Interviewer: The target is a non-specific serine/threonine protein kinase from Anaerolineae.

Target sequence: MKVVRDIAAALDYAHAHGIVHRDVKPANIMLRHEERLAQLTGNAEYTAVLTDFGVARMLEGAQLTGTGATIGTPDYMSPEQARGQVAQAASDIYALGIVLFEMLAGELPFTADTPVALLLQHMQATPPPLTIKAPNLPPDLELVLMQSLAKDPENRYTTAGQFAAALQRAARISNGQ

Starting binder: MSKEEKDLEKLFEIFMDSNKDKIDIDDPEEVKEAFSDYYESIGENEIPEEDFEKQYKKYKKRR

A model of the two together, with the target as the first chain:
Amino acid sequence: MKVVRDIAAALDYAHAHGIVHRDVKPANIMLRHEERLAQLTGNAEYTAVLTDFGVARMLEGAQLTGTGATIGTPDYMSPEQARGQVAQAASDIYALGIVLFEMLAGELPFTADTPVALLLQHMQATPPPLTIKAPNLPPDLELVLMQSLAKDPENRYTTAGQFAAALQRAARISNGQ
Amino acid sequence: MSKEEKDLEKLFEIFMDSNKDKIDIDDPEEVKEAFSDYYESIGENEIPEEDFEKQYKKYKKRR
Repeated sequence: MKVVRDIAAALDYAHAHGIVHRDVKPANIMLRHEERLAQLTGNAEYTAVLTDFGVARMLEGAQLTGTGATIGTPDYMSPEQARGQVAQAASDIYALGIVLFEMLAGELPFTADTPVALLLQHMQATPPPLTIKAPNLPPDLELVLMQSLAKDPENRYTTAGQFAAALQRAARISNGQ
Repeated sequence: MSKEEKDLEKLFEIFMDSNKDKIDIDDPEEVKEAFSDYYESIGENEIPEEDFEKQYKKYKKRR
């Protein structure tokens, strides 16, 4: 879960400076090889880097005109963005939760035949249980992920770092027995 | 009414209700511009004017 931790740290830094990314998705996550660390450990070492802050927006008043266009399907769009509202820090946390669901399940939690139907799923549909898609995952890890995917932004984690820390605890407890 | 039309009606209603404090819902040209930008941003083609007018009229009738 190093990828989620690295991206969460980047999001926390941006959010603390009043910047919301608005477009967290796998295409905007790059792996940077850490040559010096790899030489020291003898292993492939990398850091996940969040890119393409070009669509990021300051936490100012709402503007609907000239909103950042999403090319293609809105697979990672938060419920509030799906409503046409301004993205907030919790919107980036939701999108990171969708990325994590896809990493763990091998598939997106929501799919539909049209972009409109997909937006409606993000706003209203319950994500599929991970117990069906990835039955060997620790139950607490599913609970943490589902909180990040809460429809109401106020019910999600306050910071991306808190989300990542909760994931790490859920993974360690179950794996450590 | 087709599933696609039902979905559009639901989407339009949600958009209007969620954004009525940020756009003048009584100005159809402002609403059209805002909804069209939003609709295209989610990967749809430009909404035909007749489809927008139908949805706007339905929404205003319910108020």

Designer: All structures and binding effects here are computed predictions, not measurements.

Interviewer: The binder's Phe15, in its first helix, rests against the target's Leu64. Does F15E make a better binder?

Designer: No, a worse one is predicted, with no reliable docked position. A charged carboxylate is probably a poor replacement for an aromatic ring beside leucine.

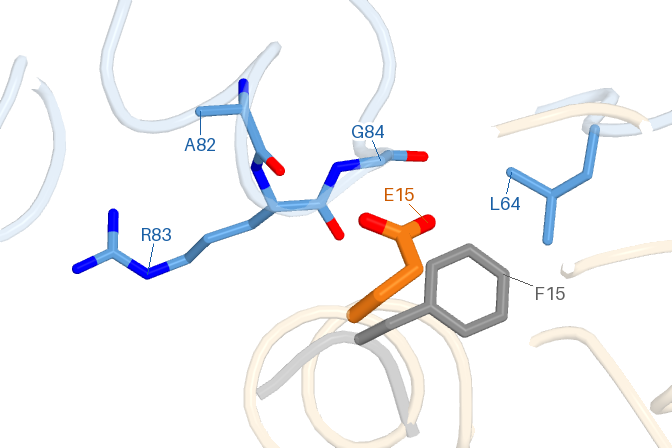
F15E is overlaid on the earlier pose near Leu64 and Arg83, with the old side chain gray, the new one orange and target residues blue. Throughout, dashed lines are the polar contacts of just the one model drawn; the description keeps to bonds found in a majority of the models.

Interviewer: The binder's Lys22 has no lasting contact, while Ile42, in the second helix, lies against the target's Leu119. What would you expect from K22A+I42S?

Designer: Expect roughly unchanged binding. Ala22 grazes the target's Leu64, Ser42 still meets Leu119, and the binder's Tyr38 gains contact with Arg83. The smaller side chains seem tolerated together, but neither is kept.

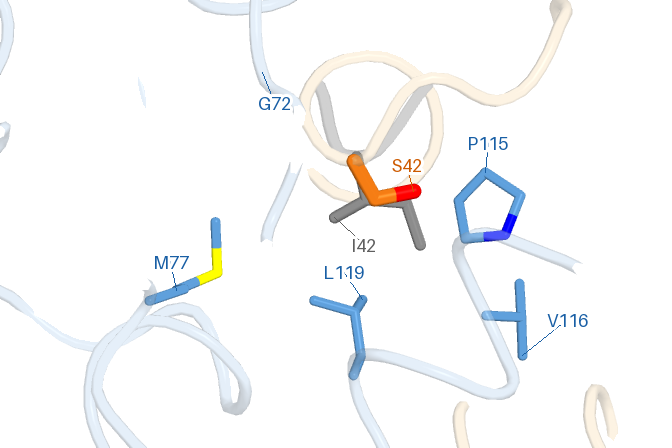
I42S is shown with the target's Met77, Pro115, Val116 and Leu119.

Interviewer: Asp7, in the binder's first helix, touches the target's Leu120. Briefly: D7Y and binding?

Designer: It impairs predicted binding greatly, leaving the placement uncertain. The ring may be too bulky, or the lost charge may matter.

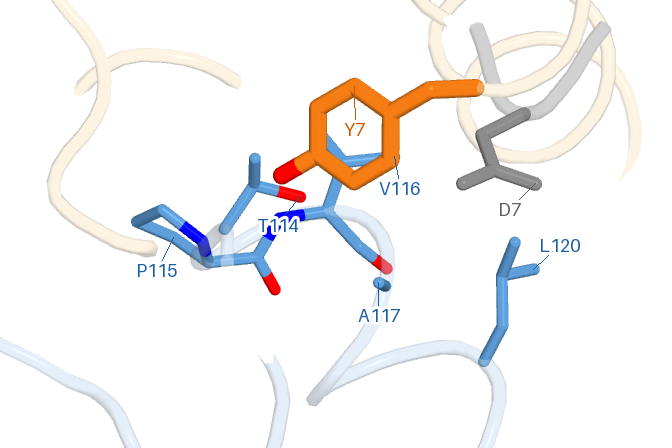
D7Y is overlaid on the earlier pose near the target's Val116, Ala117 and Leu120.

Interviewer: The binder's Tyr39, in the second helix, sits against the target's Val116. Is Y39V neutral?

Designer: No, it's predicted to be detrimental, and no dependable pose emerges. Valine has less reach and suits helices poorly, and either could loosen the fit.

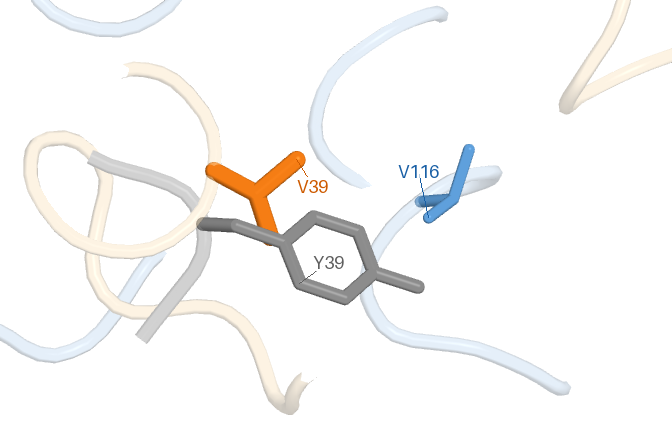
Y39V is shown with the target's Val116.

Interviewer: Ala34, in that same binder helix, just brushes the target's Leu64. Is A34G likely to hurt?

Designer: Yes, it likely hurts, and the docking becomes uncertain. Such a light contact explains little, so I suspect glycine's flexibility destabilizes the helix.

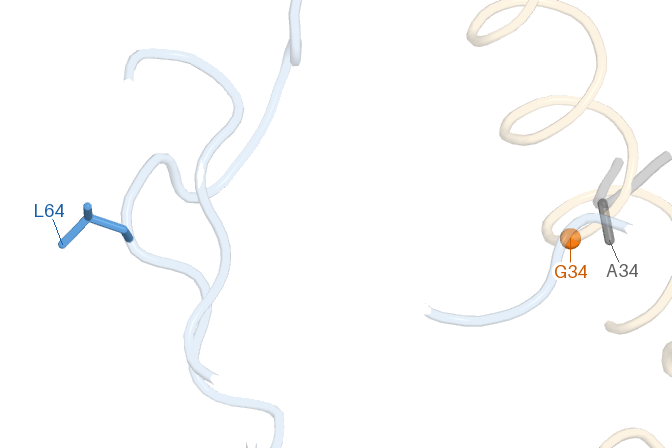
A34G is shown with the target's Leu64.

Interviewer: Back to the binder's Asp7 and Tyr39, against the target's Leu120 and Val116. Does D7L+Y39M improve the binder?

Designer: No, it's predicted to be much worse, with no trustworthy pose. I can't divide the blame, though nonpolar character alone evidently doesn't satisfy this pair of positions.

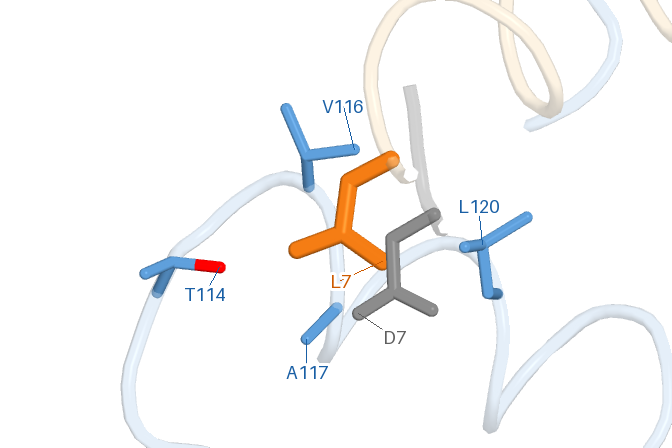
D7L is shown with the target's Val116, Ala117 and Leu120.

Interviewer: What would you expect from A34S, where the binder's alanine skims the target's Leu64?

Designer: Expect about the same binding, so alanine stays. Ser34 has no persistent target contact, which suggests that touch is dispensable and glycine's problem lies in the backbone.

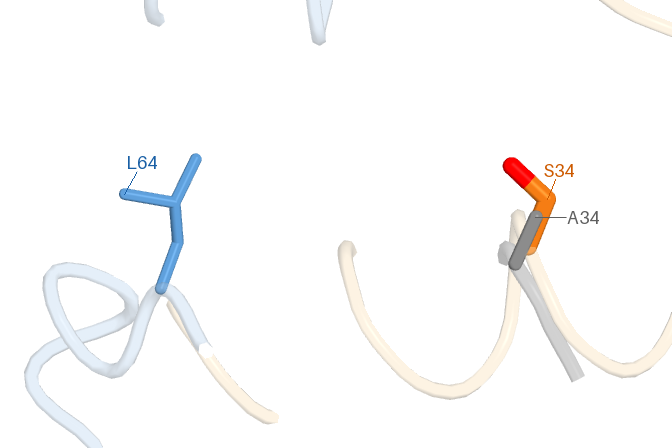
A34S is shown with the target's Leu64.

Interviewer: Glu44, in the loop after the binder's second helix, lies against the target's Pro115 and Val116. Briefly: E44D?

Designer: No real predicted effect, and it isn't adopted. The shorter Asp44 keeps Pro115 but loses Val116, apparently an affordable loss.

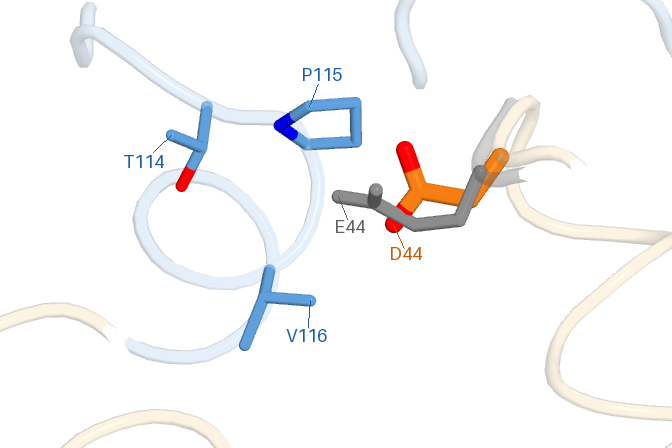
E44D is shown with the target's Thr114, Pro115 and Val116.

Interviewer: Leu11, in the binder's first helix, also meets the target's Val116. Is L11M neutral?

Designer: No, it's detrimental in the prediction, and the binder has no clear placement. Both residues are hydrophobic, so leucine's branched shape may fit better than flexible methionine.

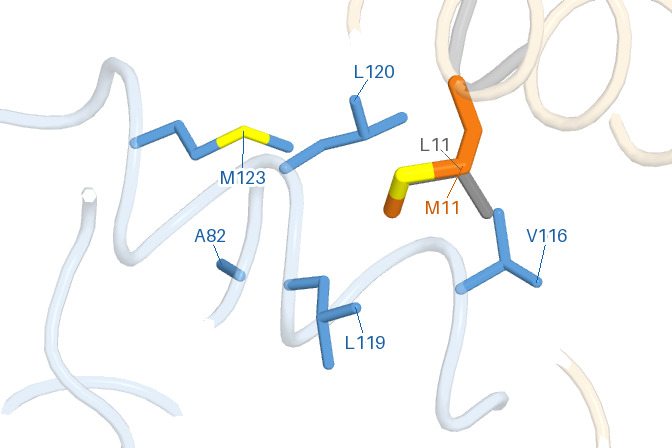
L11M is overlaid on the earlier pose near the target's Val116, Leu119 and Leu120.

Interviewer: Lys22, at the end of the binder's first helix, has no regular partner on the target. Is K22R likely to hurt?

Designer: No, it should actually help, and this variant becomes the working design. Arg22 hydrogen-bonds to the backbone of the target's Gly84. The charge is unchanged, so the guanidinium group's reach and geometry probably matter.

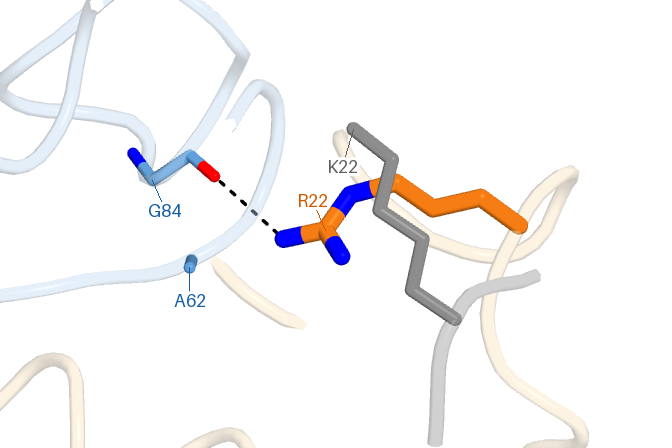
K22R is shown with the target's Ala62 and Gly84.

Interviewer: The binder's Leu8, in the first helix, grazes the target's Val116, and Glu44 contacts Pro115 and Val116. Does L8Y+E44W make a better binder?

Designer: No, a worse one is predicted. Tyr8 still only grazes Val116, while Trp44 adds Leu119 to the old contacts. The binder's Asp7 gains Val116, but its Tyr38 loses Leu119 and its Tyr39 loses Val116. The added bulk may displace useful packing, though neither substitution is isolated.

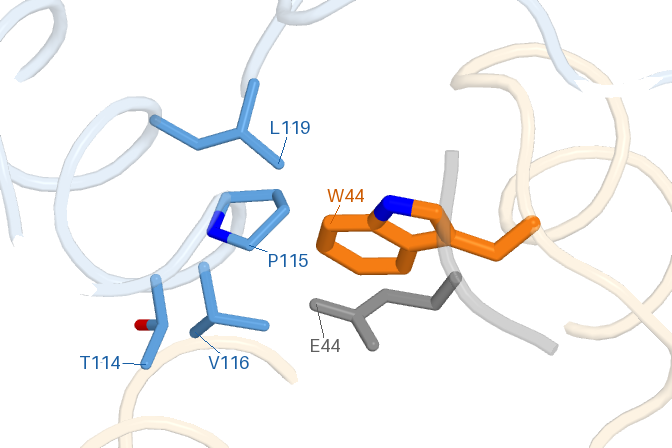
E44W is shown with the target's Pro115, Val116 and Leu119.

Interviewer: Ser36, in the binder's second helix, makes no sustained target contact. What would you expect from S36T?

Designer: Expect essentially unchanged binding. Thr36 doesn't engage the target either, and it isn't kept.

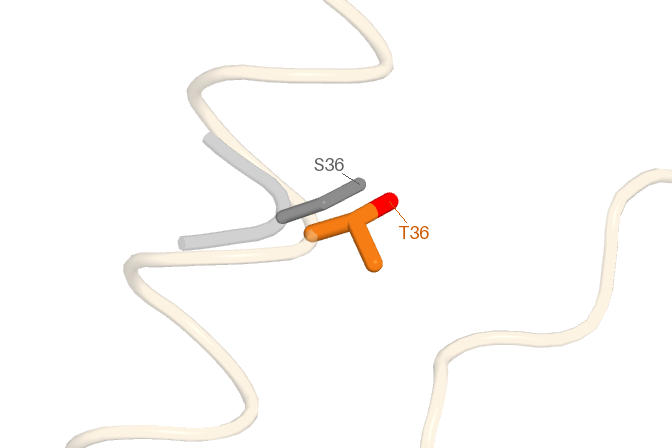
S36T is shown with no target residue close enough to draw.

Interviewer: In the working design's first helix, Lys10 touches the target's Leu120, and Phe15 now rests on Gly84. Briefly: K10E+F15W?

Designer: It improves predicted binding, and both substitutions carry forward. Glu10 keeps Leu120 and hydrogen-bonds to the target's Gln124, while Trp15 only brushes Arg83 and Gly84. The binder's Glu44 also gains a hydrogen bond to the Val116 backbone. The new bonds may help, but I can't credit either substitution alone.

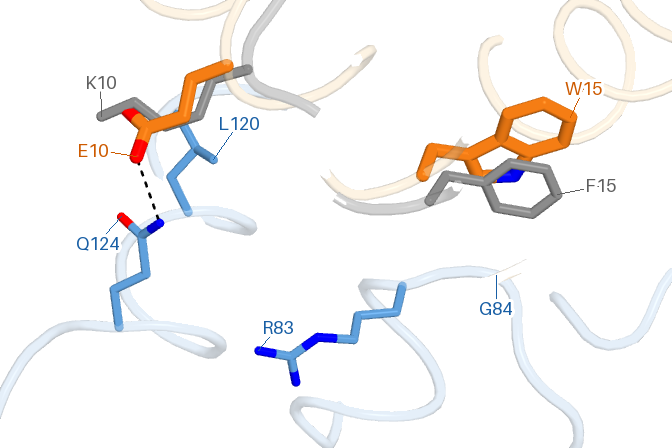
K10E+F15W is shown with the target's Arg83, Gly84, Leu120 and Gln124.

Interviewer: The binder's Ser18, in the first helix, touches the target's Arg83 and Gln85, with a backbone hydrogen bond to Gln85. Glu44 contacts Pro115 and bonds to Val116. Is S18Y+E44V neutral?

Designer: No, it's predicted to be detrimental. Tyr18 preserves serine's contacts, but Val44 retains only Pro115, and the binder's Tyr38 loses Ala82 and Leu119. That lost packing could explain it, whichever substitution is responsible.

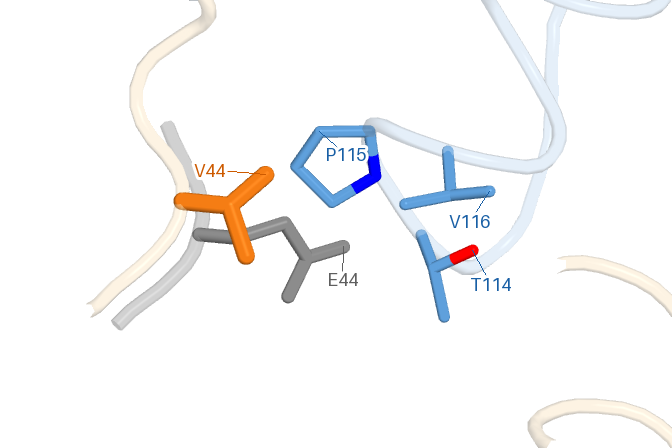
E44V is shown with the target's Thr114, Pro115 and Val116.

Interviewer: Tyr38, in the binder's second helix, lies against the target's Ala82, Gly84 and Leu119 and hydrogen-bonds to the Ala82 backbone. Is Y38F likely to hurt?

Designer: No, it should help, and it joins the working design. Phe38 gives up the bond but keeps the packing. The binder's Ile42 gains Pro115 and Val116, although Leu11 loses Leu120. Perhaps the hydroxyl's bond doesn't repay the cost of shedding water, or the ring settles better without it.

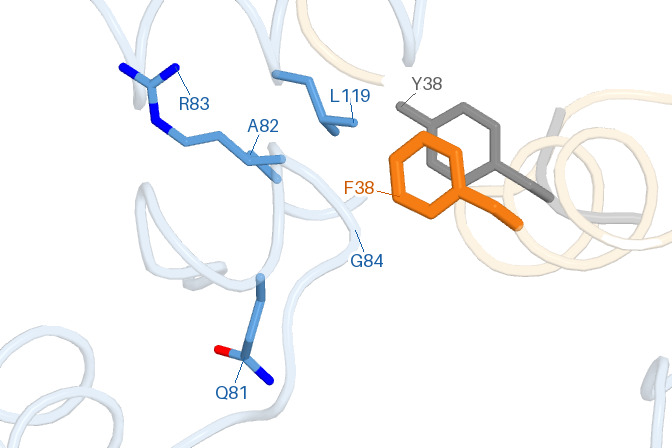
Y38F is shown with the target's Ala82, Gly84 and Leu119.

Interviewer: Asn19, in the binder's first helix, hydrogen-bonds to the backbone of the target's Arg83. Does N19H make a better binder?

Designer: No, a far worse one is predicted. His19 touches Gly84 and bonds to that backbone instead, while the binder's Ser18 loses both its packing and its bond with Gln85. The larger ring probably shifts this stretch out of alignment with the target's loop.

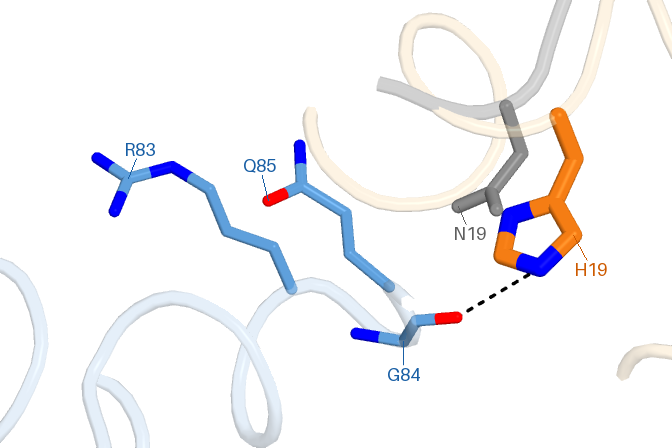
N19H is shown with the target's Arg83, Gly84 and Gln85.

Interviewer: What would you expect from E44N, given the binder's Glu44 touches the target's Pro115 and Val116 and bonds to the latter's backbone?

Designer: Expect similar binding, so glutamate stays. Asn44 keeps only Pro115, suggesting that neither the charge nor that bond is essential.

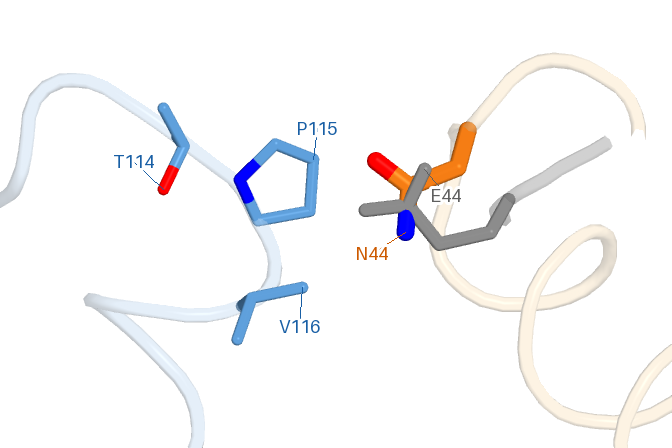
E44N is shown with the target's Thr114, Pro115 and Val116.

Interviewer: Lys60, in the binder's third helix, has no stable target contact. Briefly: K60L?

Designer: No appreciable effect is predicted, and it isn't retained. Leu60 also stays off the target. The binder's Leu11 picks up Leu119, without evident benefit.

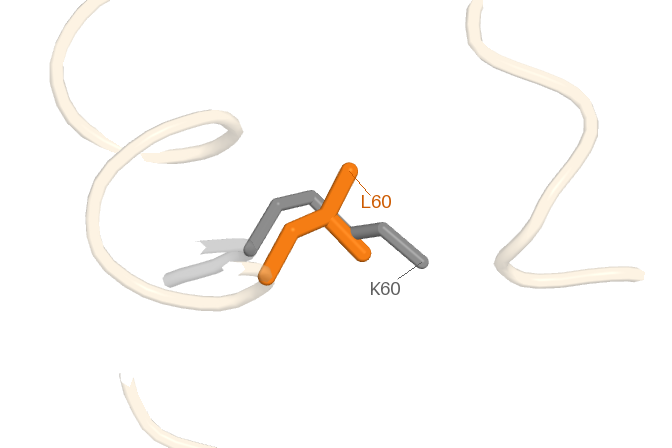
K60L is shown with no target residue close enough to draw.

Interviewer: The binder's Glu10 lies against the target's Leu120 and hydrogen-bonds to Gln124. Is E10N neutral?

Designer: No, it's predicted to be detrimental. Asn10 keeps Leu120 but loses the bond, plausibly because it is too short, though the lost charge could also matter.

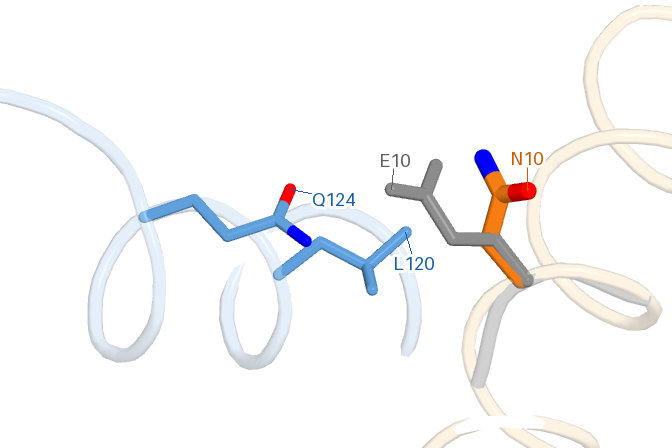
E10N is shown with the target's Leu120 and Gln124.

Interviewer: Which design is best overall?

Designer: The one carrying K10E+F15W+K22R+Y38F, with a confidently modelled interface and far better predicted binding than the start.

Final binder: MSKEEKDLEELFEIWMDSNKDRIDIDDPEEVKEAFSDFYESIGENEIPEEDFEKQYKKYKKRR

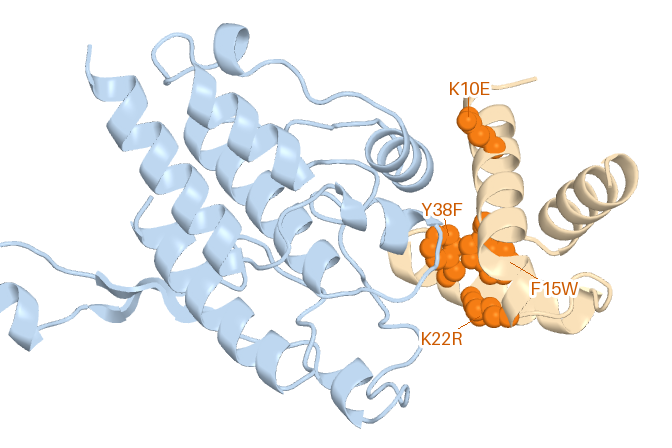
The final complex shows the target in pale blue, the binder in pale orange and side chains changed from the start as orange spheres.

Interviewer: What does this target want from a binder?

Designer: The predictions favor well-fitted nonpolar side chains over the target's Pro115, Val116, Leu119 and Leu120. On the binder, that means leucine at 11, tyrosine at 39 and phenylalanine at 38, which also covers Ala82 and Gly84. Ile42 packs here too, though serine is tolerated alongside K22A. The binder's Ile14, never varied, meets Arg83 and Met123.

Around that patch, they favor precisely sized polar residues: the binder's Asn19 bonding to the Arg83 backbone, Ser18 against Gln85, Glu10 reaching Gln124, and Asp7 beside Leu120. Arginine is favored at 22 and an aromatic ring at 15, although neither holds a firm target contact in the final model. Position 44 accepts glutamate, aspartate or asparagine.

They argue against tyrosine at 7, histidine at 19, glutamate at 15, methionine at 11, asparagine at 10, valine at 39 and glycine at 34. Hydrophobic replacements at 7 and 44 also look risky, though most come paired with another substitution. Added bulk is best avoided wherever it could disturb existing packing or the bonds along the target's Arg83 to Gln85.